# Editing an antibody Fv against the protease Prp

The target was the ribosomal processing cysteine protease Prp from Spirochaetota.

Target sequence: MIKVIFIKKEKCNSTYAYNFIEISGHASYNSNISLPCAAISFLIQSVSGFLKLHNIEACQDDGDTCSFNLDKLKQFDPDLVDYFVFSLKLIARDFPDDINIIY

Starting Fv, with heavy (HC) and light (LC) chains each numbered sequentially: VH: QVQLVQSGAEVKKPGSSVKVSCKASGGTDSNYRISWVRQAPGQGLEWMGWISFVSGSINYAQKFQGRVIITADESSNTAYMELNSLKSEDTAVYYCAKKTLFSFDKNPTKLPSDSNIWGQGTMVTVSS VL: DIVLTQTPLSLPVSLGDQASISCRSSQSVDPNDPRTDLHWYLQKPGQSPKLLIYKISNRFSGVPDRFSGSGSGTDFTLKISRVEAEDLGVYFCSQEYMSLTITFGAGTKLELK

Co-folded model of the target and the binder:
């Protein structure tokens, strides 16, 4: 089970309930990489690589959990924030048994 | 058909606050932003801020920073605008407006008719 | 802050006339940045504003082809080739900057002579 968790950490300059997204876990398949894992990993790596190229310190990966700071992403590009979150929701709609979005 | 339905007219005293609601109905996915725009009698349009129903991002116009609070309830597709420390010059019609950010149509040819829709407006009157 | 300056503020016309409304922005609209855009709205008496033209020159759904938008940089124009009674009202230009902020011009009232 892949978990996508919307979390309020630290002081948030938004009245919305969260300012971080944490992504962890994996879909259970045999020894092969699963489709939902591949889709999530592609999205995380593409966004993270883009941010690193631009020296935007908005993502961290401790090997088990990838964390995105939405407040820092918004300061860089609010359209990227909307694109990233929409993409997560779109993947989760295609794999409802493998990806759980938690608010 | 997508519609934005706003809460009813309000009469307020100076120094008080007002909270206006804007509900999106008609089978809307959370793929849009809601802007708040006001219009004083006989005057032009003044943007106050927006909230994204996609990511929860909020942005305020500099003039209203610190006085306006924009919130949303995603489960009910309702956005709220609260304006504090009301003055007589805050007397206006307050509109919400929807801007669609994403389409699930893989081959969009033009903007759908429901991609830019305004609510009916909420008259807020501030008087002694 | 971005300032949009519309001229004229009032435009008296006869039905069938051509009409031209100008919008000048204090901040250039970069054609290579899709997040900074210039739009036109019509507000008829007693109604909410309605989108007419988006991204300088694109007619929104249901907008007649007698409406056209043009311009670049800081100077933009809305034209109506033949004014009809249903076109009367107040026209606003609007600029969206970096997908962050929105500014409106003061409006141009299109009215009968």
């Amino acid at each position: 089970m892949i978990k996508v968790i919307f979390i309020k950490k630290e002081k948030c300059n938004s009245t919305y309930a969260y300012n971080f997204i944490e992504i962890s876990g994996h879909a259970s398949y045999n020894s092969n990489i699963s489709l939902p894992c591949a889709a999530i990993s592609f999205l995380i790596q593409s966004v993270s690589g883009f941010l690193k190229l631009h020296n935007i310190e908005a993502c961290q990966d401790d090997g088990d959990t990838c964390s995105f700071n939405l407040d820092k992403l918004k300061q860089f590009d609010p359209d990227l924030v909307d694109y990233f979150v929409f993409s997560l929701k779109l993947i989760a709609r295609d794999f409802p048994d493998d990806i759980n979005i938690i608010y | 058909q997508v519609q934005l339905v706003q809460s009813g007219a309000e009469v307020k005293k100076p120094g008080s606050s007002v909270k206006v609601s804007c509900k999106a109905s008609g089978g809307t996915d959370s793929n849009y932003r809601i802007s708040w725009v006001r219009q004083a009698p006989g005057q032009g349009l003044e943007w106050m801020g927006w909230i994204s129903f996609v990511s929860g991002s909020i942005n305020y116009a500099q003039k209203f920073q610190g006085r306006v609070i924009i919130t949303a309830d995603e489960s009910s597709n309702t956005a709220y605008m609260e304006l504090n420390s009301l003055k007589s010059e805050d007397t206006a019609v307050y509109y919400c407006a929807k801007k669609t950010l994403f389409s699930f149509d893989k081959n969009p040819t033009k903007l759908p008719s429901d991609s830019n829709i305004w609510g009916q407006g909420t008259m807020v009157t501030v008087s002694s | 802050d971005i300032v949009l300056t519309q001229t004229p503020l009032s435009l008296p016309v006869s039905l069938g006339d051509q009409a031209s409304i100008s919008c000048r922005s204090s901040q250039s609209v970069d054609p290579n940045d899709p997040r900074t855009d210039l739009h036109w709205y019509l507000q008829k008496p007693g109604q909410s504003p309605k989108l007419l033209i988006y991204k300088i020159s694109n007619r929104f759904s249901g907008v007649p082809d007698r409406f056209s938008g043009s311009g670049s940089g800081t100077d933009f124009t809305l034209k109506i080739s033949r004014v009809e009674a249903e076109d009367l009202g107040v026209y606003f230009c609007s600029q969206e900057y970096m997908s962050l902020t929105i500014t409106f011009g003061a409006g141009t009232k299109l009215e009968l002579k």

All structures and binding outcomes were computed, with edits judged on modelled complexes rather than by measurement.

## 1. HC F102K

HC F102K, in CDR-H3, was predicted to be severely deleterious. The phenylalanine had rested against target D82, Y83 and F86, and the lysine candidate could not be placed reliably. A flexible, charged side chain probably substituted poorly for a ring on this partly aromatic helix face.

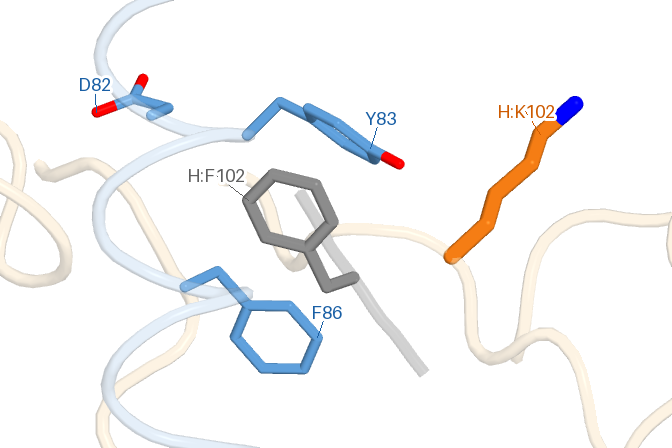
HC F102K laid onto the earlier pose beside target D82, Y83 and F86, with the old side chain gray, the new one orange and target residues blue. Here and below, any dashes link polar atoms that lie close in one sampled model; the text counts only contacts that most of the models share.

## 2. HC L101R and F102Y

Together, HC L101R and F102Y were expected to hurt. The leucine had leaned on target D82, next to the phenylalanine's aromatic contacts. No dependable pose emerged, so the effects of the added charge and the added hydroxyl could not be separated.

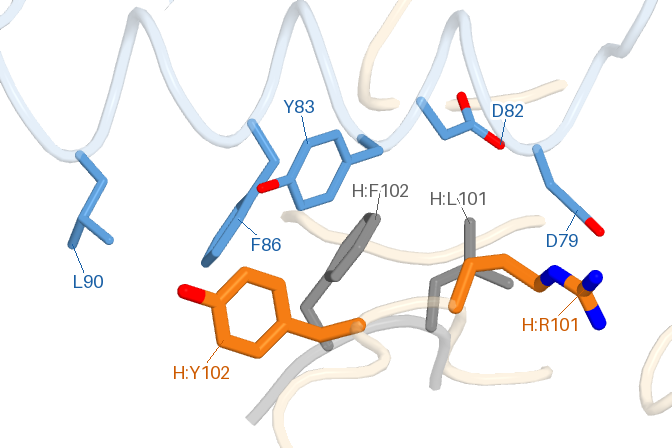
HC L101R and F102Y laid onto the earlier pose near target D79, D82, Y83, F86 and L90.

## 3. HC S52R

Predicted affinity was far lower with HC S52R. This CDR-H2 serine had hydrogen-bonded to target D82. Arginine can pair with aspartate, but the candidate's placement was uncertain, perhaps because so long a side chain did not fit.

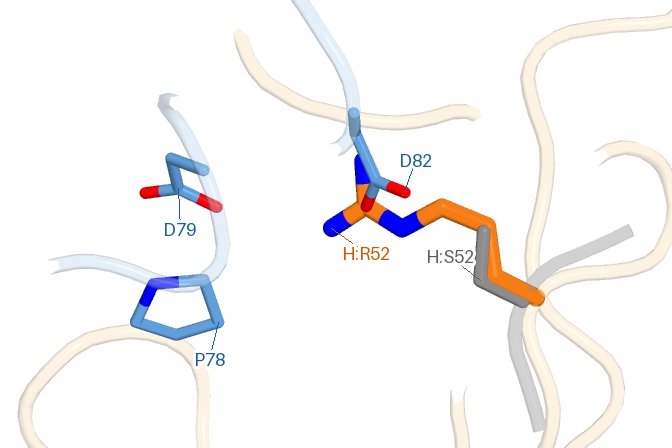
HC S52R laid onto the earlier pose near target P78, D79 and D82.

## 4. HC S52E

HC S52E was predicted to be very harmful. It replaced the hydroxyl bonded to target D82 with a like-charged carboxylate and gave no trustworthy complex. With both charges faring badly, size or the lost serine bond seemed the likelier common cause.

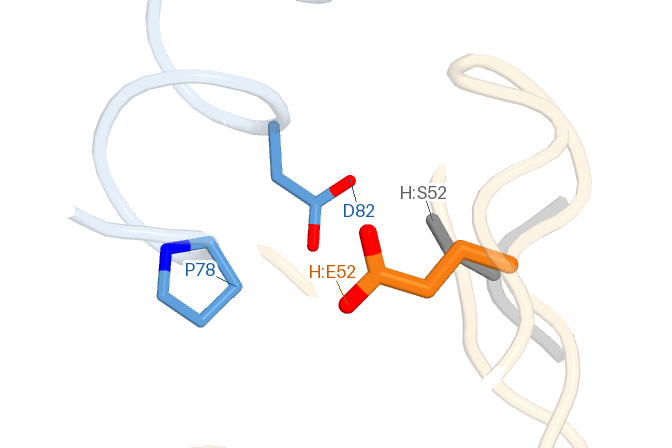
HC S52E laid onto the earlier pose near target P78 and D82.

## 5. HC V54I

HC V54I, in CDR-H2, was predicted to be beneficial and became the incumbent. Valine had touched target D82, V85 and F86, with a backbone hydrogen bond to K89. Isoleucine kept the D82 and V85 contacts, and its backbone bonded to target Y18 instead.

HC S55 gained a backbone bond to target K74 but left V85, and HC S57 reached target P78. LC R35 and S99 lost their links to target D77 and D79. The larger hydrophobic group may have reseated the loop, though these mixed changes did not clearly explain the gain.

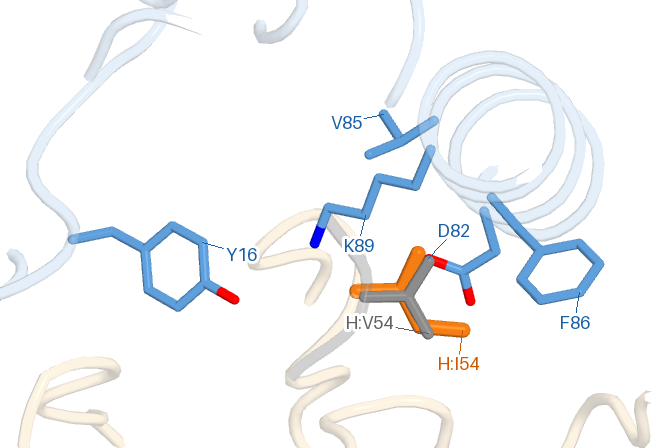
HC V54I with target Y16, D82, V85, F86 and K89.

## 6. HC S55T and F104Y

The pair HC S55T and F104Y was predicted to be neutral, and the incumbent stayed. Threonine preserved the serine's hydrogen bond to target D82 and added contact with V85. Tyrosine, like phenylalanine, lay against target F86, L90 and R93, and it added a backbone bond to R93. LC S99 regained target D79, while HC S57 and A72 lost contacts, so gains and losses may have cancelled.

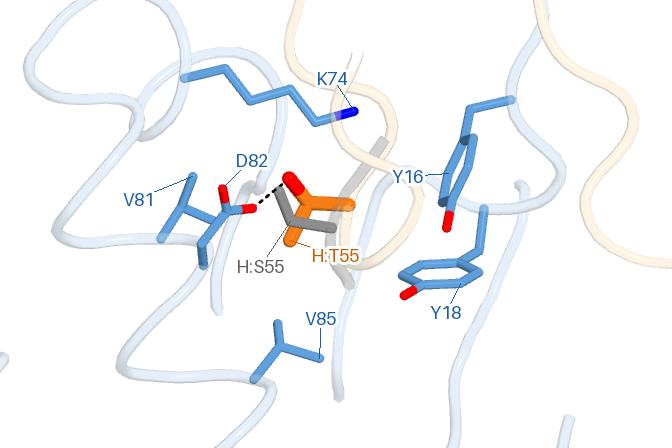
HC S55T with target Y16, Y18, K74, V81, D82 and V85.

## 7. HC S55I and LC L100E

Combining HC S55I with LC L100E was expected to hurt badly. The serine had bonded to target D82, whereas the CDR-L3 leucine had only grazed target P78. The model found no convincing pose. Losing the hydroxyl or bringing a carboxylate near target D77 and D79 could each have been responsible.

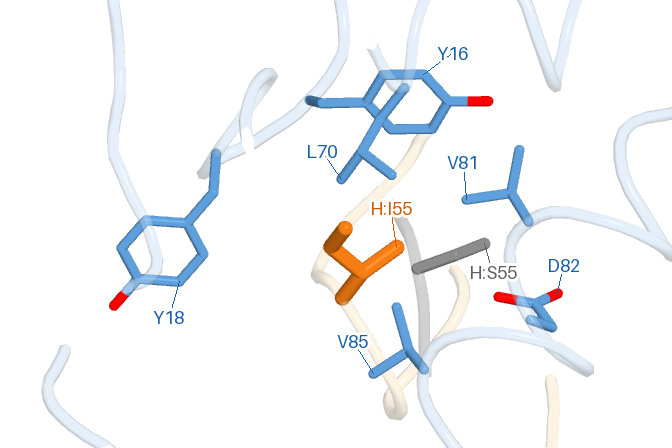
HC S55I with target Y16, Y18, L70, V81, D82 and V85.

## 8. HC S52F and F102I

The candidate carrying HC S52F and F102I was far inferior by the score. It gave up both a hydrogen bond to target D82 and the ring against Y83 and F86. Its binding mode was unresolved, and neither edit could be blamed alone.

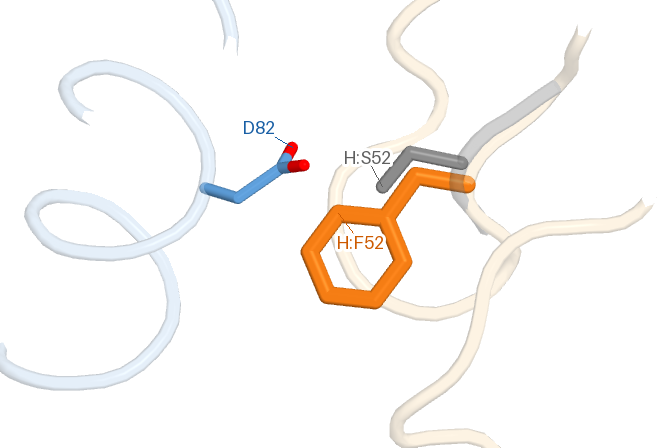
HC S52F beside target D82.

## 9. HC T100D and LC L100R

Predicted affinity was higher with HC T100D and LC L100R, and both joined HC V54I in the incumbent. HC position 100, in CDR-H3, had no stable target contact before or after. Where leucine had just brushed target P78, LC R100 packed against it and hydrogen-bonded to the backbone of target Q75 and F76, as suits a long donor reaching for carbonyls.

HC R33 also bonded to the target P78 backbone. HC I54 recovered its bond to target K89 and HC S55 its contact with V85, while CDR-H2 lost backbone bonds to target Y16, Y18 and K74. The arginine offered the more visible explanation, but neither edit was tested alone.

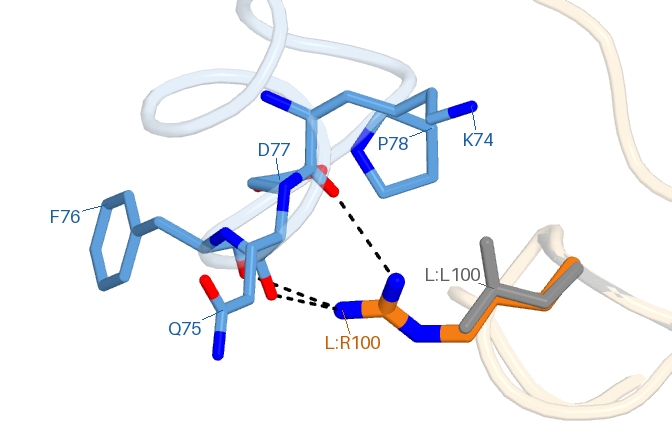
LC L100R near target K74, Q75, F76, D77 and P78, with the old binder laid onto the new pose.

## 10. HC S52F and I54H

HC S52F with I54H was predicted to be strongly deleterious. The edits removed the serine bond to target D82 and put a polar ring where isoleucine had met target D82, V85 and F86. No reliable complex resulted, leaving each edit's share unknown.

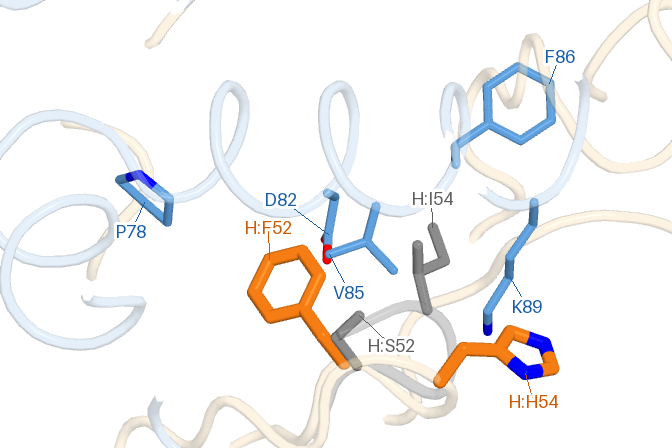
HC S52F and I54H laid onto the earlier pose near target P78, D82, V85, F86 and K89.

## 11. HC S52K

With HC S52K, predicted affinity fell sharply. Lysine might have turned the hydrogen bond to target D82 into a salt bridge, but the pose was indeterminate. As with arginine and glutamate, the site appeared to have room only for something small.

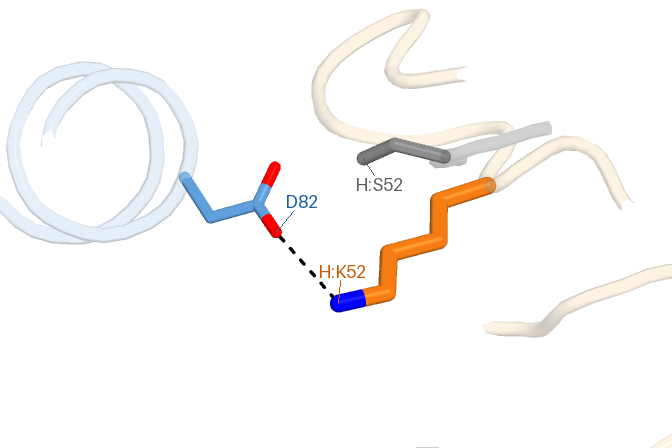
HC S52K beside target D82.

## 12. HC F102V

HC F102V was inferior to the incumbent by the score. Valine still touched target F86 but no longer reached D82 or Y83. HC R33, L101 and F104 also lost contacts with target P78, D82 and K89, respectively. Hydrophobicity alone seemed insufficient without the ring's breadth.

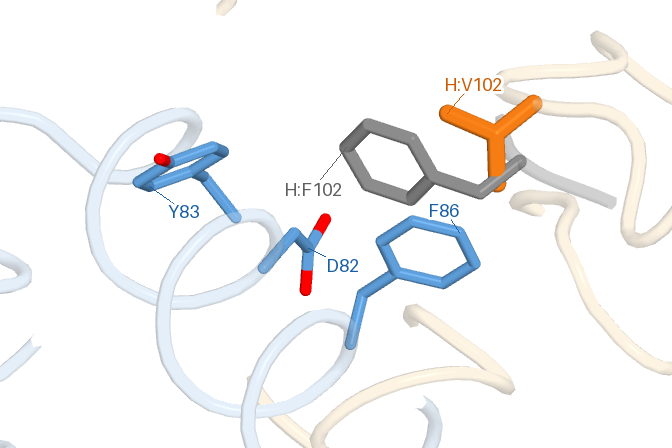
HC F102V with target D82, Y83 and F86.

## 13. LC S99R

LC S99R, in CDR-L3, was predicted to be harmless but no better, and was not kept. The serine's hydrogen bond to target D79 gave way to packing and a backbone bond at target Q75. Meanwhile LC R100 left the Q75 and F76 backbone for a salt bridge with D79. The neighbors seemed largely to have traded partners.

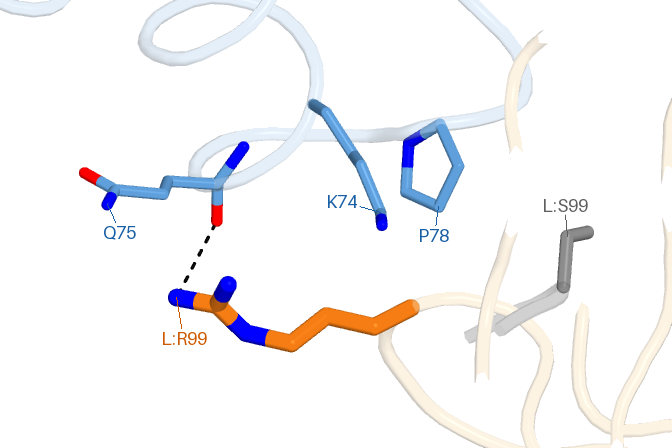
LC S99R near target K74, Q75 and P78, with the old binder laid onto the new pose.

## 14. HC W50I

HC W50I was expected to hurt considerably. The CDR-H2 tryptophan had lain against target P78, and the isoleucine candidate had no well-defined pose. Proline packs well on aromatic faces, which a smaller aliphatic group probably could not replace.

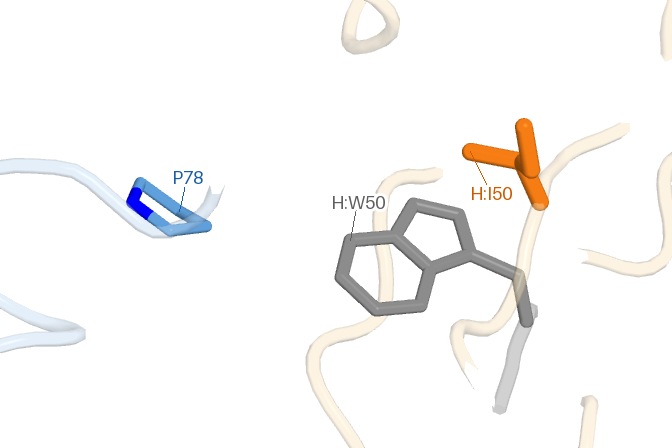
HC W50I beside target P78.

## 15. HC S55L

HC S55L was predicted to be highly harmful. Serine had bonded to target D82 and touched V85, while leucine left the docking uncertain. Given the results with threonine and isoleucine, both in paired edits, a compact hydroxyl side chain appeared to suit this position.

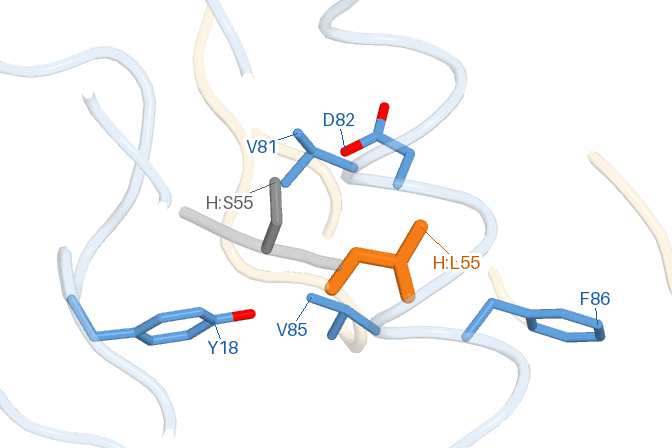
HC S55L with target Y18, V81, D82, V85 and F86.

## 16. HC L101N

Predicted affinity was lower with HC L101N. Asparagine exchanged the leucine's packing on target D82 for a hydrogen bond, and HC F104 lost contact with target K89 and R93. The new bond apparently did not repay the lost packing.

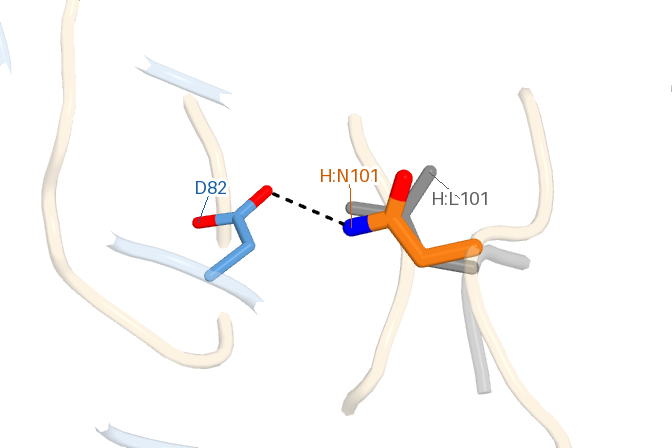
HC L101N beside target D82.

## The final design and what the target wants

The best design was candidate 9, carrying HC V54I, HC T100D and LC L100R. It was far superior to the start by the score, although its modelled interface was only moderately confident.

Final sequence: VH: QVQLVQSGAEVKKPGSSVKVSCKASGGTDSNYRISWVRQAPGQGLEWMGWISFISGSINYAQKFQGRVIITADESSNTAYMELNSLKSEDTAVYYCAKKDLFSFDKNPTKLPSDSNIWGQGTMVTVSS VL: DIVLTQTPLSLPVSLGDQASISCRSSQSVDPNDPRTDLHWYLQKPGQSPKLLIYKISNRFSGVPDRFSGSGSGTDFTLKISRVEAEDLGVYFCSQEYMSRTITFGAGTKLELK

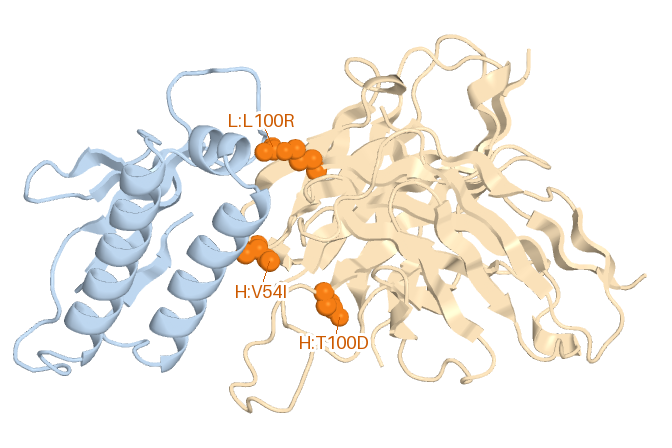
The whole final complex, with the target pale blue, the binder pale orange and side chains that differ from the start as orange spheres.

The predictions favored a binder centered on target D82, with small hydroxyl side chains at HC 52 and 55 bonding to it and HC R33 forming salt bridges to D79 and D82. Around this polar center they favored nonpolar packing: tryptophan at HC 50 on target P78, isoleucine at HC 54 on V85 and F86, leucine at HC 101 against D82, and phenylalanine at HC 102 on Y83 and F86. An aromatic residue at HC 104 covered target F86 and L90.

At the edge, they favored arginine at LC 100 reaching the target Q75 and F76 backbone, though only as tested alongside HC D100. A second arginine at LC 99 added no predicted benefit.

They disfavored long or bulky residues at HC 52, purely aliphatic ones at HC 55, loss of the rings at HC 50 and 102, and polar replacements at HC 101. Despite the target's acidic patch, no candidate that added positive charge beside D82 improved predicted binding.